# Replacements in a minibinder against a tRNA-binding arm domain protein

The target was the valyl-tRNA synthetase tRNA-binding arm domain-containing protein from Phocaeicola vulgatus.

Target sequence: MTGYINRQNENLLDNIIDRIEYFKGFISKIEEKLKNDSFINKAPESIIKREKQKLEDSKSQLLLLQEKMRTITNE

Starting binder sequence: DEEEEEEFEAALANLSPSSRRAIKRALKRFERKMAGVARAAARKREEGEPEAMVESEMEDMMFEATFELLQDILNILQ

Modelled complex:
């Protein structure tokens, strides 16, 4: 567990950056799972489809957040 | 990415006080959810659920909590 559990973070920026990096970690884990031959060849198709959907949704959310942050800084 | 961090820093510096408070509330809610994940995992282990299943269920709950946090932040930044 990271140090943010059961702690109050008063540095808002660092906390948000940590959460975004944490989320990128989930995306990487899903990508690795989908490249794993044992998983792809042995897992039920419904599980593989669920992981693919999770990956697509996660990447879309991350891009939207990044775009929104950029738009705010340009105002 | 260093450029990305600079963009986040600038965006956060421009937030209204109400938006900053809303983001702080979202982070506290996330922290409570993560504490809940830990308690759920402890209960499942006590009930004899196999460790691999507990870990998989924890990862799913942590992913969901994190997805919801980023969604909350995105909505606040509107």

Every structure here was predicted, and every verdict on binding was computed from those models rather than measured.

## Binder helix 1 and the target's aromatic patch

The first variant combined p.Ala10Glu and p.Leu12Val, a pair best thought of as neutral for predicted binding. In binder helix 1, Glu10 rested against target Thr73 as alanine had. The shorter Val12 kept target Leu13 but no longer reached Ile16, a loss that appeared tolerable. The starting design remained the reference, the best design so far and the parent of the next variant.

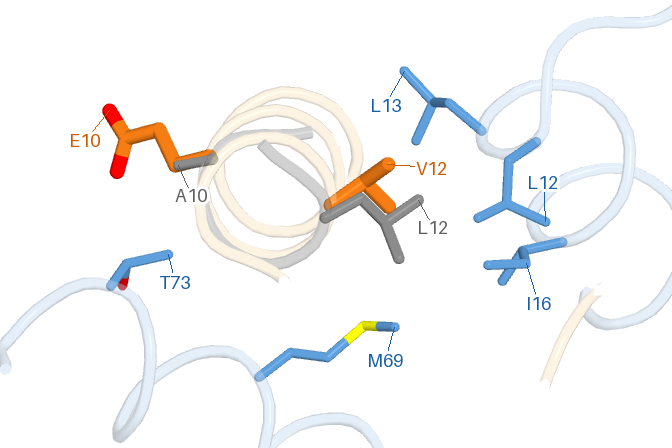
Replacements p.Ala10Glu and p.Leu12Val, with old side chains in gray, new ones in orange, and target Leu12, Leu13, Ile16, Met69 and Thr73 in blue. These views use one predicted model apiece and draw its polar contacts as dashes; the text goes by what most predictions agree on, which may be fewer bonds.

The replacements p.Glu4Thr and p.Met62Trp gave what was probably, by prediction, a worse binder. Binder Glu4 had formed a salt bridge with target Lys24 and a hydrogen bond to Gln66, whereas threonine only grazed them. In helix 3, Trp62 gained packing against target Phe26. The lost polar bonds were a plausible cause, although neither replacement was tested alone. Both were dropped.

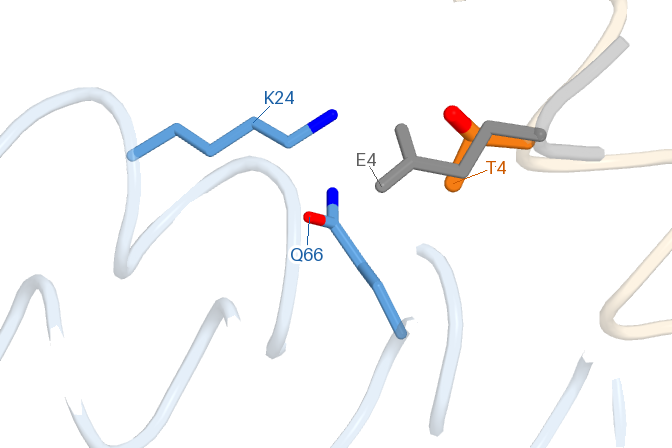
Replacement p.Glu4Thr beside target Lys24 and Gln66.

The p.Phe63Leu change seemed to hurt modelled binding and was discarded. From binder helix 3, the phenylalanine ring had spanned target Phe23, Phe26, Lys54 and Ser58. Leucine retained only the aromatic partners. Since it was also hydrophobic, the result suggested that this site favored the reach and flat shape of a ring.

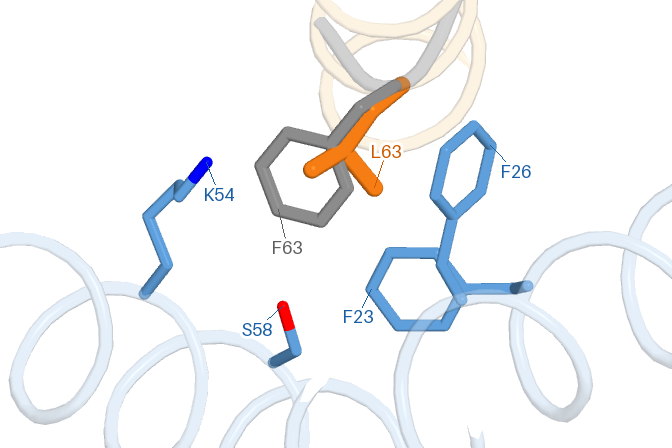
Replacement p.Phe63Leu among target Phe23, Phe26, Lys54 and Ser58.

## Binder helices 2 and 3 and the rim at target Thr73

With p.Leu27Met and p.Leu74Ile installed, the binder was predicted to be about equivalent to the reference. Met27 in helix 2 lay against target Asn15, as leucine had. In helix 3, Ile74 kept target Leu64 and Leu65 and exchanged Lys68 for Gln61, while binder Leu77 lost its backbone hydrogen bond to target Lys68. These conservative swaps apparently rearranged contacts without net gain, and neither was kept.

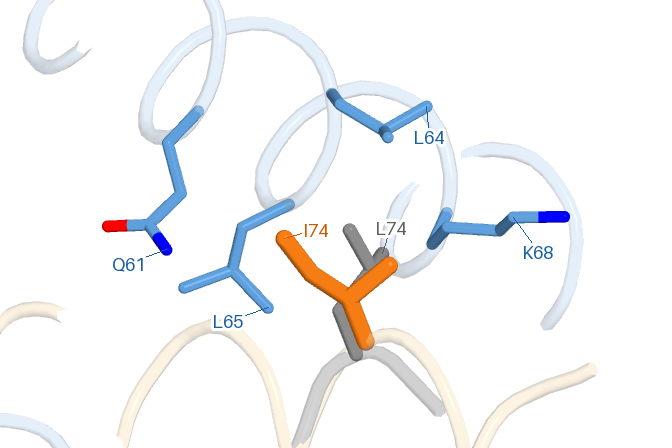
Replacement p.Leu74Ile facing target Gln61, Leu64, Leu65 and Lys68.

For p.Phe30Trp with p.Phe67His, the computed binding call was essentially unchanged. The larger Trp30 in binder helix 2 added target Tyr22 to its contact with Arg19. His67 in helix 3 lost target Asp57 but preserved Phe23 and Gln61, including a backbone hydrogen bond to the latter. Retaining rings at both positions may have conserved enough packing. The reference stood.

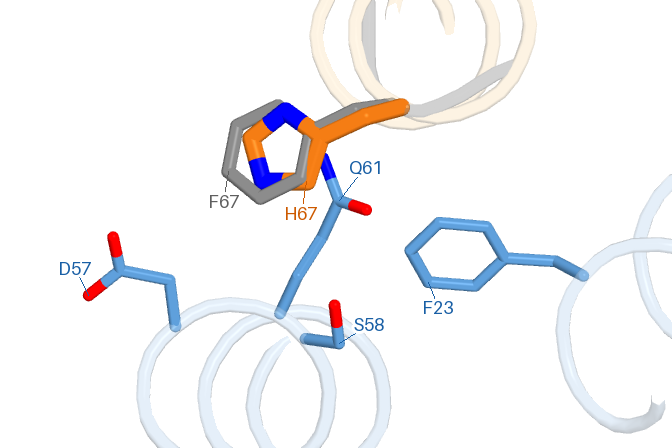
Replacement p.Phe67His with target Phe23, Asp57, Ser58 and Gln61.

The variant carrying p.Glu7Tyr and p.Ala10Tyr was little different from the reference in predicted binding. In binder helix 1, Tyr7 reached target Met69 and Thr73 as well as Arg70, and Tyr10 added target Ile72 to Thr73. Binder Phe8 shifted from target Ile20 toward Leu13 and Ile16. The broader coverage brought no clear benefit, and the tyrosines were left behind.

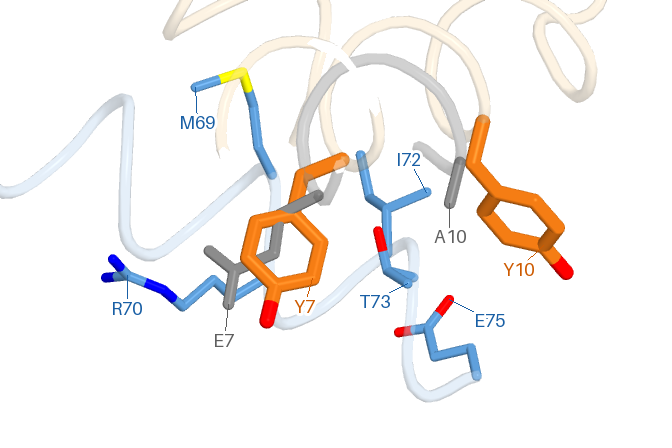
Replacements p.Glu7Tyr and p.Ala10Tyr near target Met69, Arg70, Ile72 and Thr73.

Together, p.Phe63Glu and p.Leu74Gln amounted to a predicted downgrade. Of the ring's former target partners, binder Glu63 kept only Phe26. Binder Gln74 stayed against target Leu64 and Leu65 but lost Lys68, and hydrogen bonding to target Gln61 was rearranged. Burying polar groups against hydrophobic residues strips them of water, which probably carried a cost, though the share of each replacement was unknown. Both were rejected.

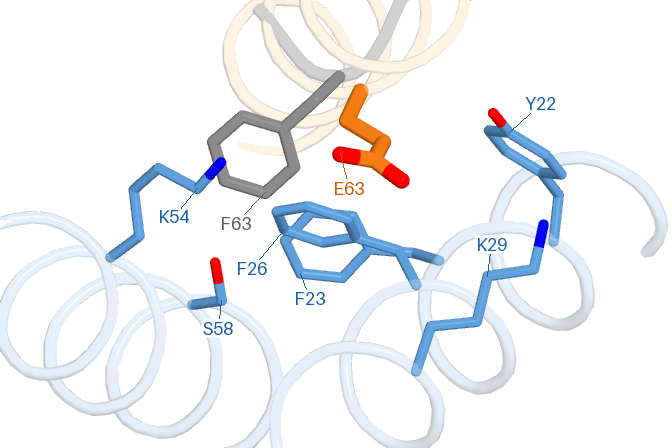
Replacement p.Phe63Glu with target residues including Phe23, Phe26, Lys54 and Ser58.

The models marked p.Leu69Glu as probably a neutral change. Leucine in binder helix 3 had leaned on target Arg19; glutamate kept that contact and added a salt bridge. Such ion pairs compete with water, which may explain why this one earned so little. Leucine stayed in the reference.

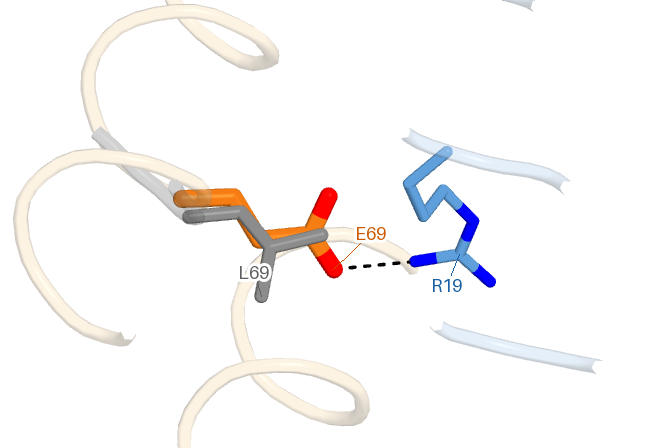
Replacement p.Leu69Glu opposite target Arg19.

The p.Ala10Lys change seemed to do little to computed binding and was not retained. Lysine in binder helix 1 met only target Thr73, just as alanine had. With glutamate and tyrosine also tolerated in earlier pairs, this position appeared largely indifferent to size and charge.

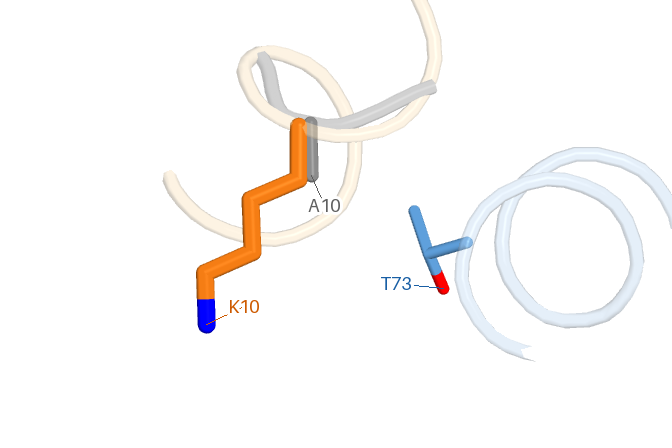
Replacement p.Ala10Lys next to target Thr73.

With p.Asn14Lys in place, the design was predicted to be a superior binder. Asparagine at the end of binder helix 1 had only brushed target Ile72 and Thr73. Lysine lay along Ile72 and donated a hydrogen bond to the Thr73 backbone. Its long hydrocarbon stem and terminal amine probably supplied reach that asparagine lacked. This variant became the reference.

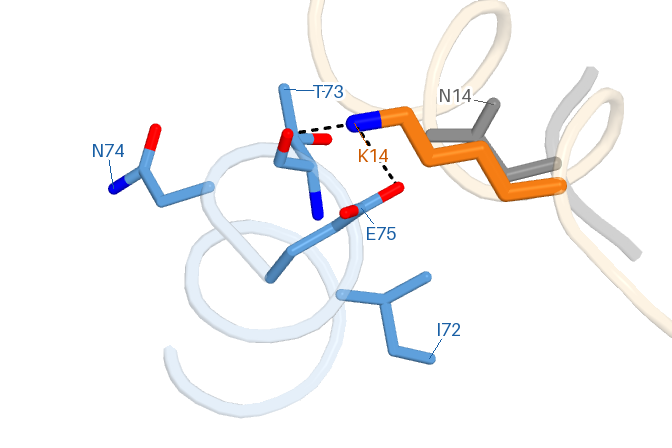
Replacement p.Asn14Lys alongside target Ile72, Thr73, Asn74 and Glu75.

## The surfaces around target Asp14 and Leu65

For p.Glu5Lys with p.Glu9Gly, the prediction was improved binding relative to the reference. In binder helix 1, Glu5 had touched target Ile17; Lys5 kept it, added Leu13 and formed a salt bridge with target Asp14. Binder Gly9 gave up most of glutamate's contact with target Leu13. Better charge matching near Asp14 was a reasonable explanation, but either replacement could have contributed. Both joined Lys14 in the new reference.

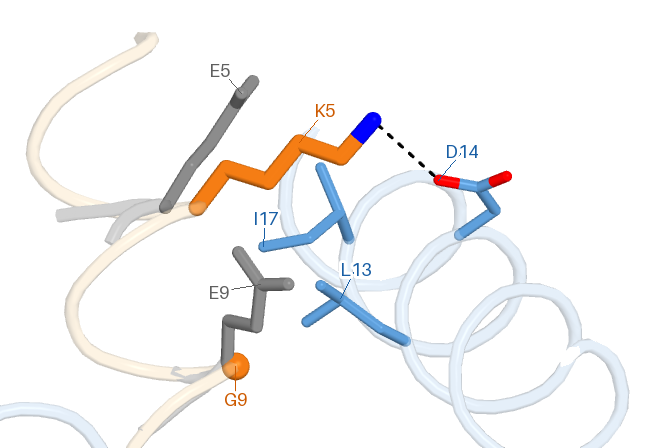
Replacements p.Glu5Lys and p.Glu9Gly with target Leu13, Asp14 and Ile17.

The p.Met62Arg and p.Leu70Val variant was modelled as a stronger binder than the reference. In helix 3, Val70 retained leucine's contacts with target Phe23 and Gln61 and added Leu65. Binder Arg62 only skimmed target Tyr22, where methionine had packed, while binder Phe30 now met that ring. Binder Phe63 lost target Phe23. The compact valine may have let the helices settle differently, but the mixed contact changes singled out neither replacement. Both were carried forward.

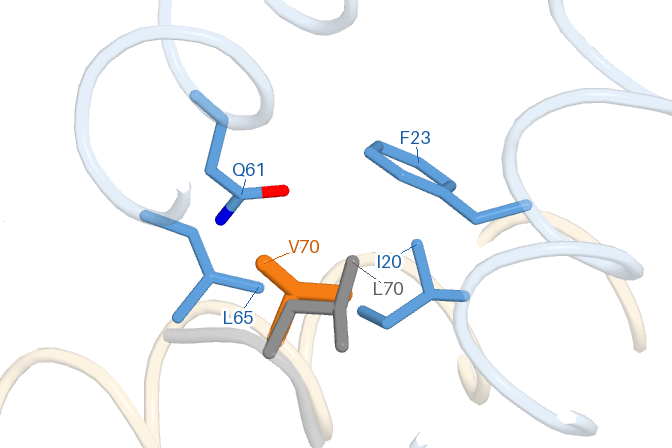
Replacement p.Leu70Val among target Ile20, Phe23, Gln61 and Leu65.

The pair p.Asp60Ala and p.Leu77Phe counted as a downgrade to expected binding. Binder Asp60, by then only marginally in touch with target Lys54, gave way to an alanine with no persistent partner. At the end of helix 3, Phe77 kept target Met69 and Ile72 but traded packing against Lys68 for a backbone hydrogen bond. Binder Ala11 and Lys14 lost interactions with target Thr73, so the bulkier ring may have disturbed neighboring helix 1. The pair was set aside.

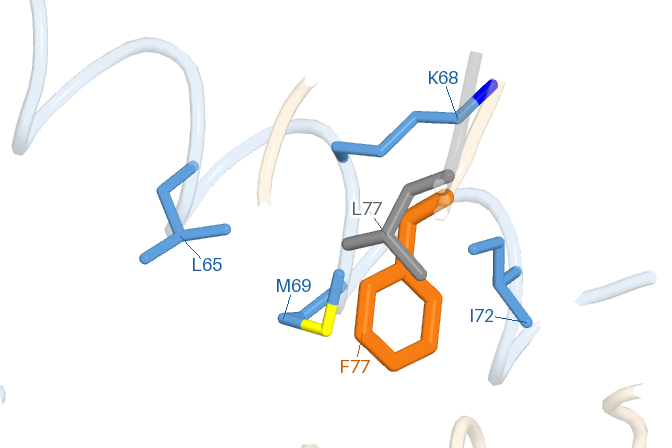
Replacement p.Leu77Phe beside target Leu65, Lys68, Met69 and Ile72.

## Along binder helix 1

Combining p.Glu7Leu with p.Leu74Ile was probably neutral, according to the predictions. Binder Leu7 lost glutamate's salt bridge to target Arg70 but added packing against Met69 and kept the backbone hydrogen bond to Thr73. Binder Ile74 added target Gln61 and Lys68 to Leu64 and Leu65. Extra packing may have offset the missing ion pair, or neither mattered much. The reference was unchanged.

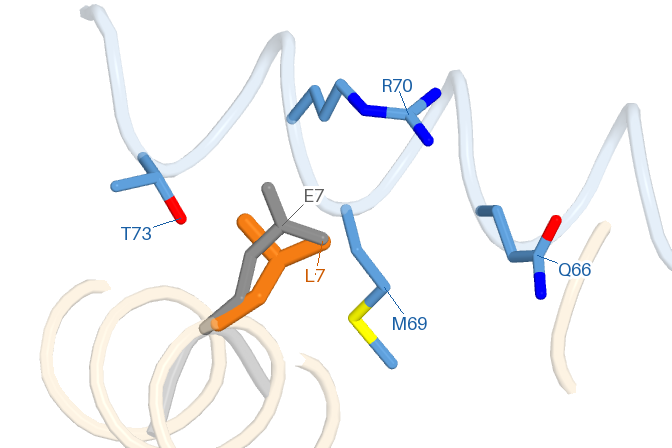
Replacement p.Glu7Leu near target Gln66, Met69, Arg70 and Thr73.

The p.Glu7Gln and p.Leu12Val changes seemed to leave modelled binding about where it was. Binder Gln7 retained only the backbone hydrogen bond to target Thr73, and binder Val12 scarcely reached target Leu13 and Ile16, where leucine had rested. With no evident compensation, the salt bridge to target Arg70 and the full length of binder Leu12 both appeared dispensable. Neither replacement was adopted.

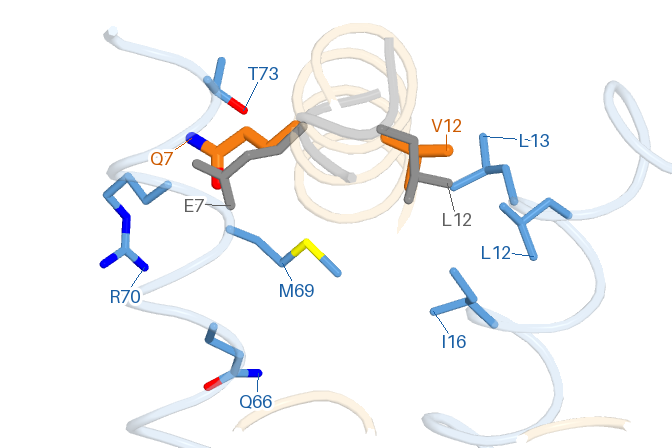
Replacements p.Glu7Gln and p.Leu12Val with target residues including Leu13, Ile16, Arg70 and Thr73.

With p.Glu4Tyr and p.Glu7Ala installed, the binder came out inferior in the computation, and the reference held. Binder Tyr4 lay against target Ile17, escaping the like charge of target Glu21 but surrendering the bonds to Lys24 and Gln66. Binder Ala7 lost target Arg70 and nearly all contact with Thr73. Because position 7 had tolerated other replacements, and both variants lacking Glu4 fared worse, losing Glu4 was the likelier cause, though it was never isolated.

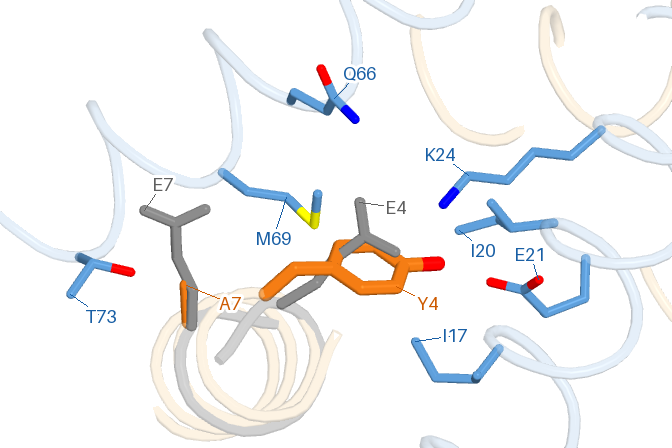
Replacements p.Glu4Tyr and p.Glu7Ala with target residues including Ile17, Glu21, Lys24, Gln66 and Thr73.

## The interface as a whole

The best design carried p.Glu5Lys, p.Glu9Gly, p.Asn14Lys, p.Met62Arg and p.Leu70Val. Its predicted binding was far better than that of the starting design, and its interface was modelled with confidence.

Final binder sequence: DEEEKEEFGAALAKLSPSSRRAIKRALKRFERKMAGVARAAARKREEGEPEAMVESEMEDMRFEATFELVQDILNILQ

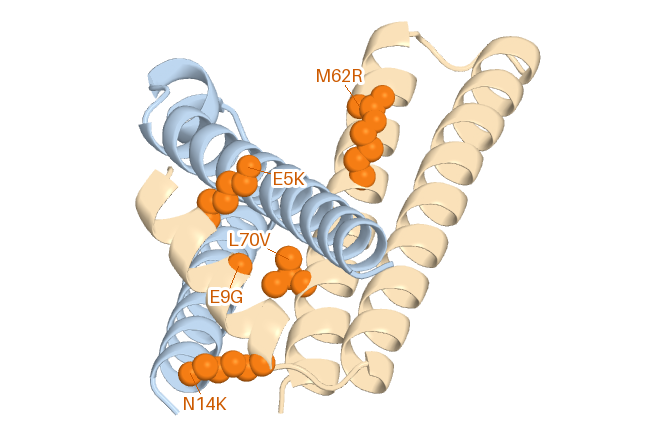
The whole final complex, with the target in pale blue, the binder in pale orange and side chains that differ from the start as orange spheres.

The predictions favored a hydrophobic core. In binder helix 3, it comprised an aromatic Phe63 reaching target Phe26 and Lys54, a ring at position 67 against target Phe23, and aliphatic side chains at 70, 74 and 77 along the target stretch from Gln61 to Ile72. Binder Phe8, never replaced, contributed packing from helix 1.

Around that core, the models favored well-placed charged side chains: binder Lys14 reaching target Ile72 and the Thr73 backbone, binder Lys5 facing target Asp14, and binder Glu4 bonded to target Lys24 and Gln66. Only the gain from Lys14 was isolated; Lys5 arrived with Gly9, and Val70 with Arg62. Binder positions 7, 10, 12 and 69 accepted other side chains without clear benefit.

The predictions argued against a smaller or acidic residue at binder position 63 and, on the evidence of paired replacements, against removing Glu4 or placing a bulky ring at 77.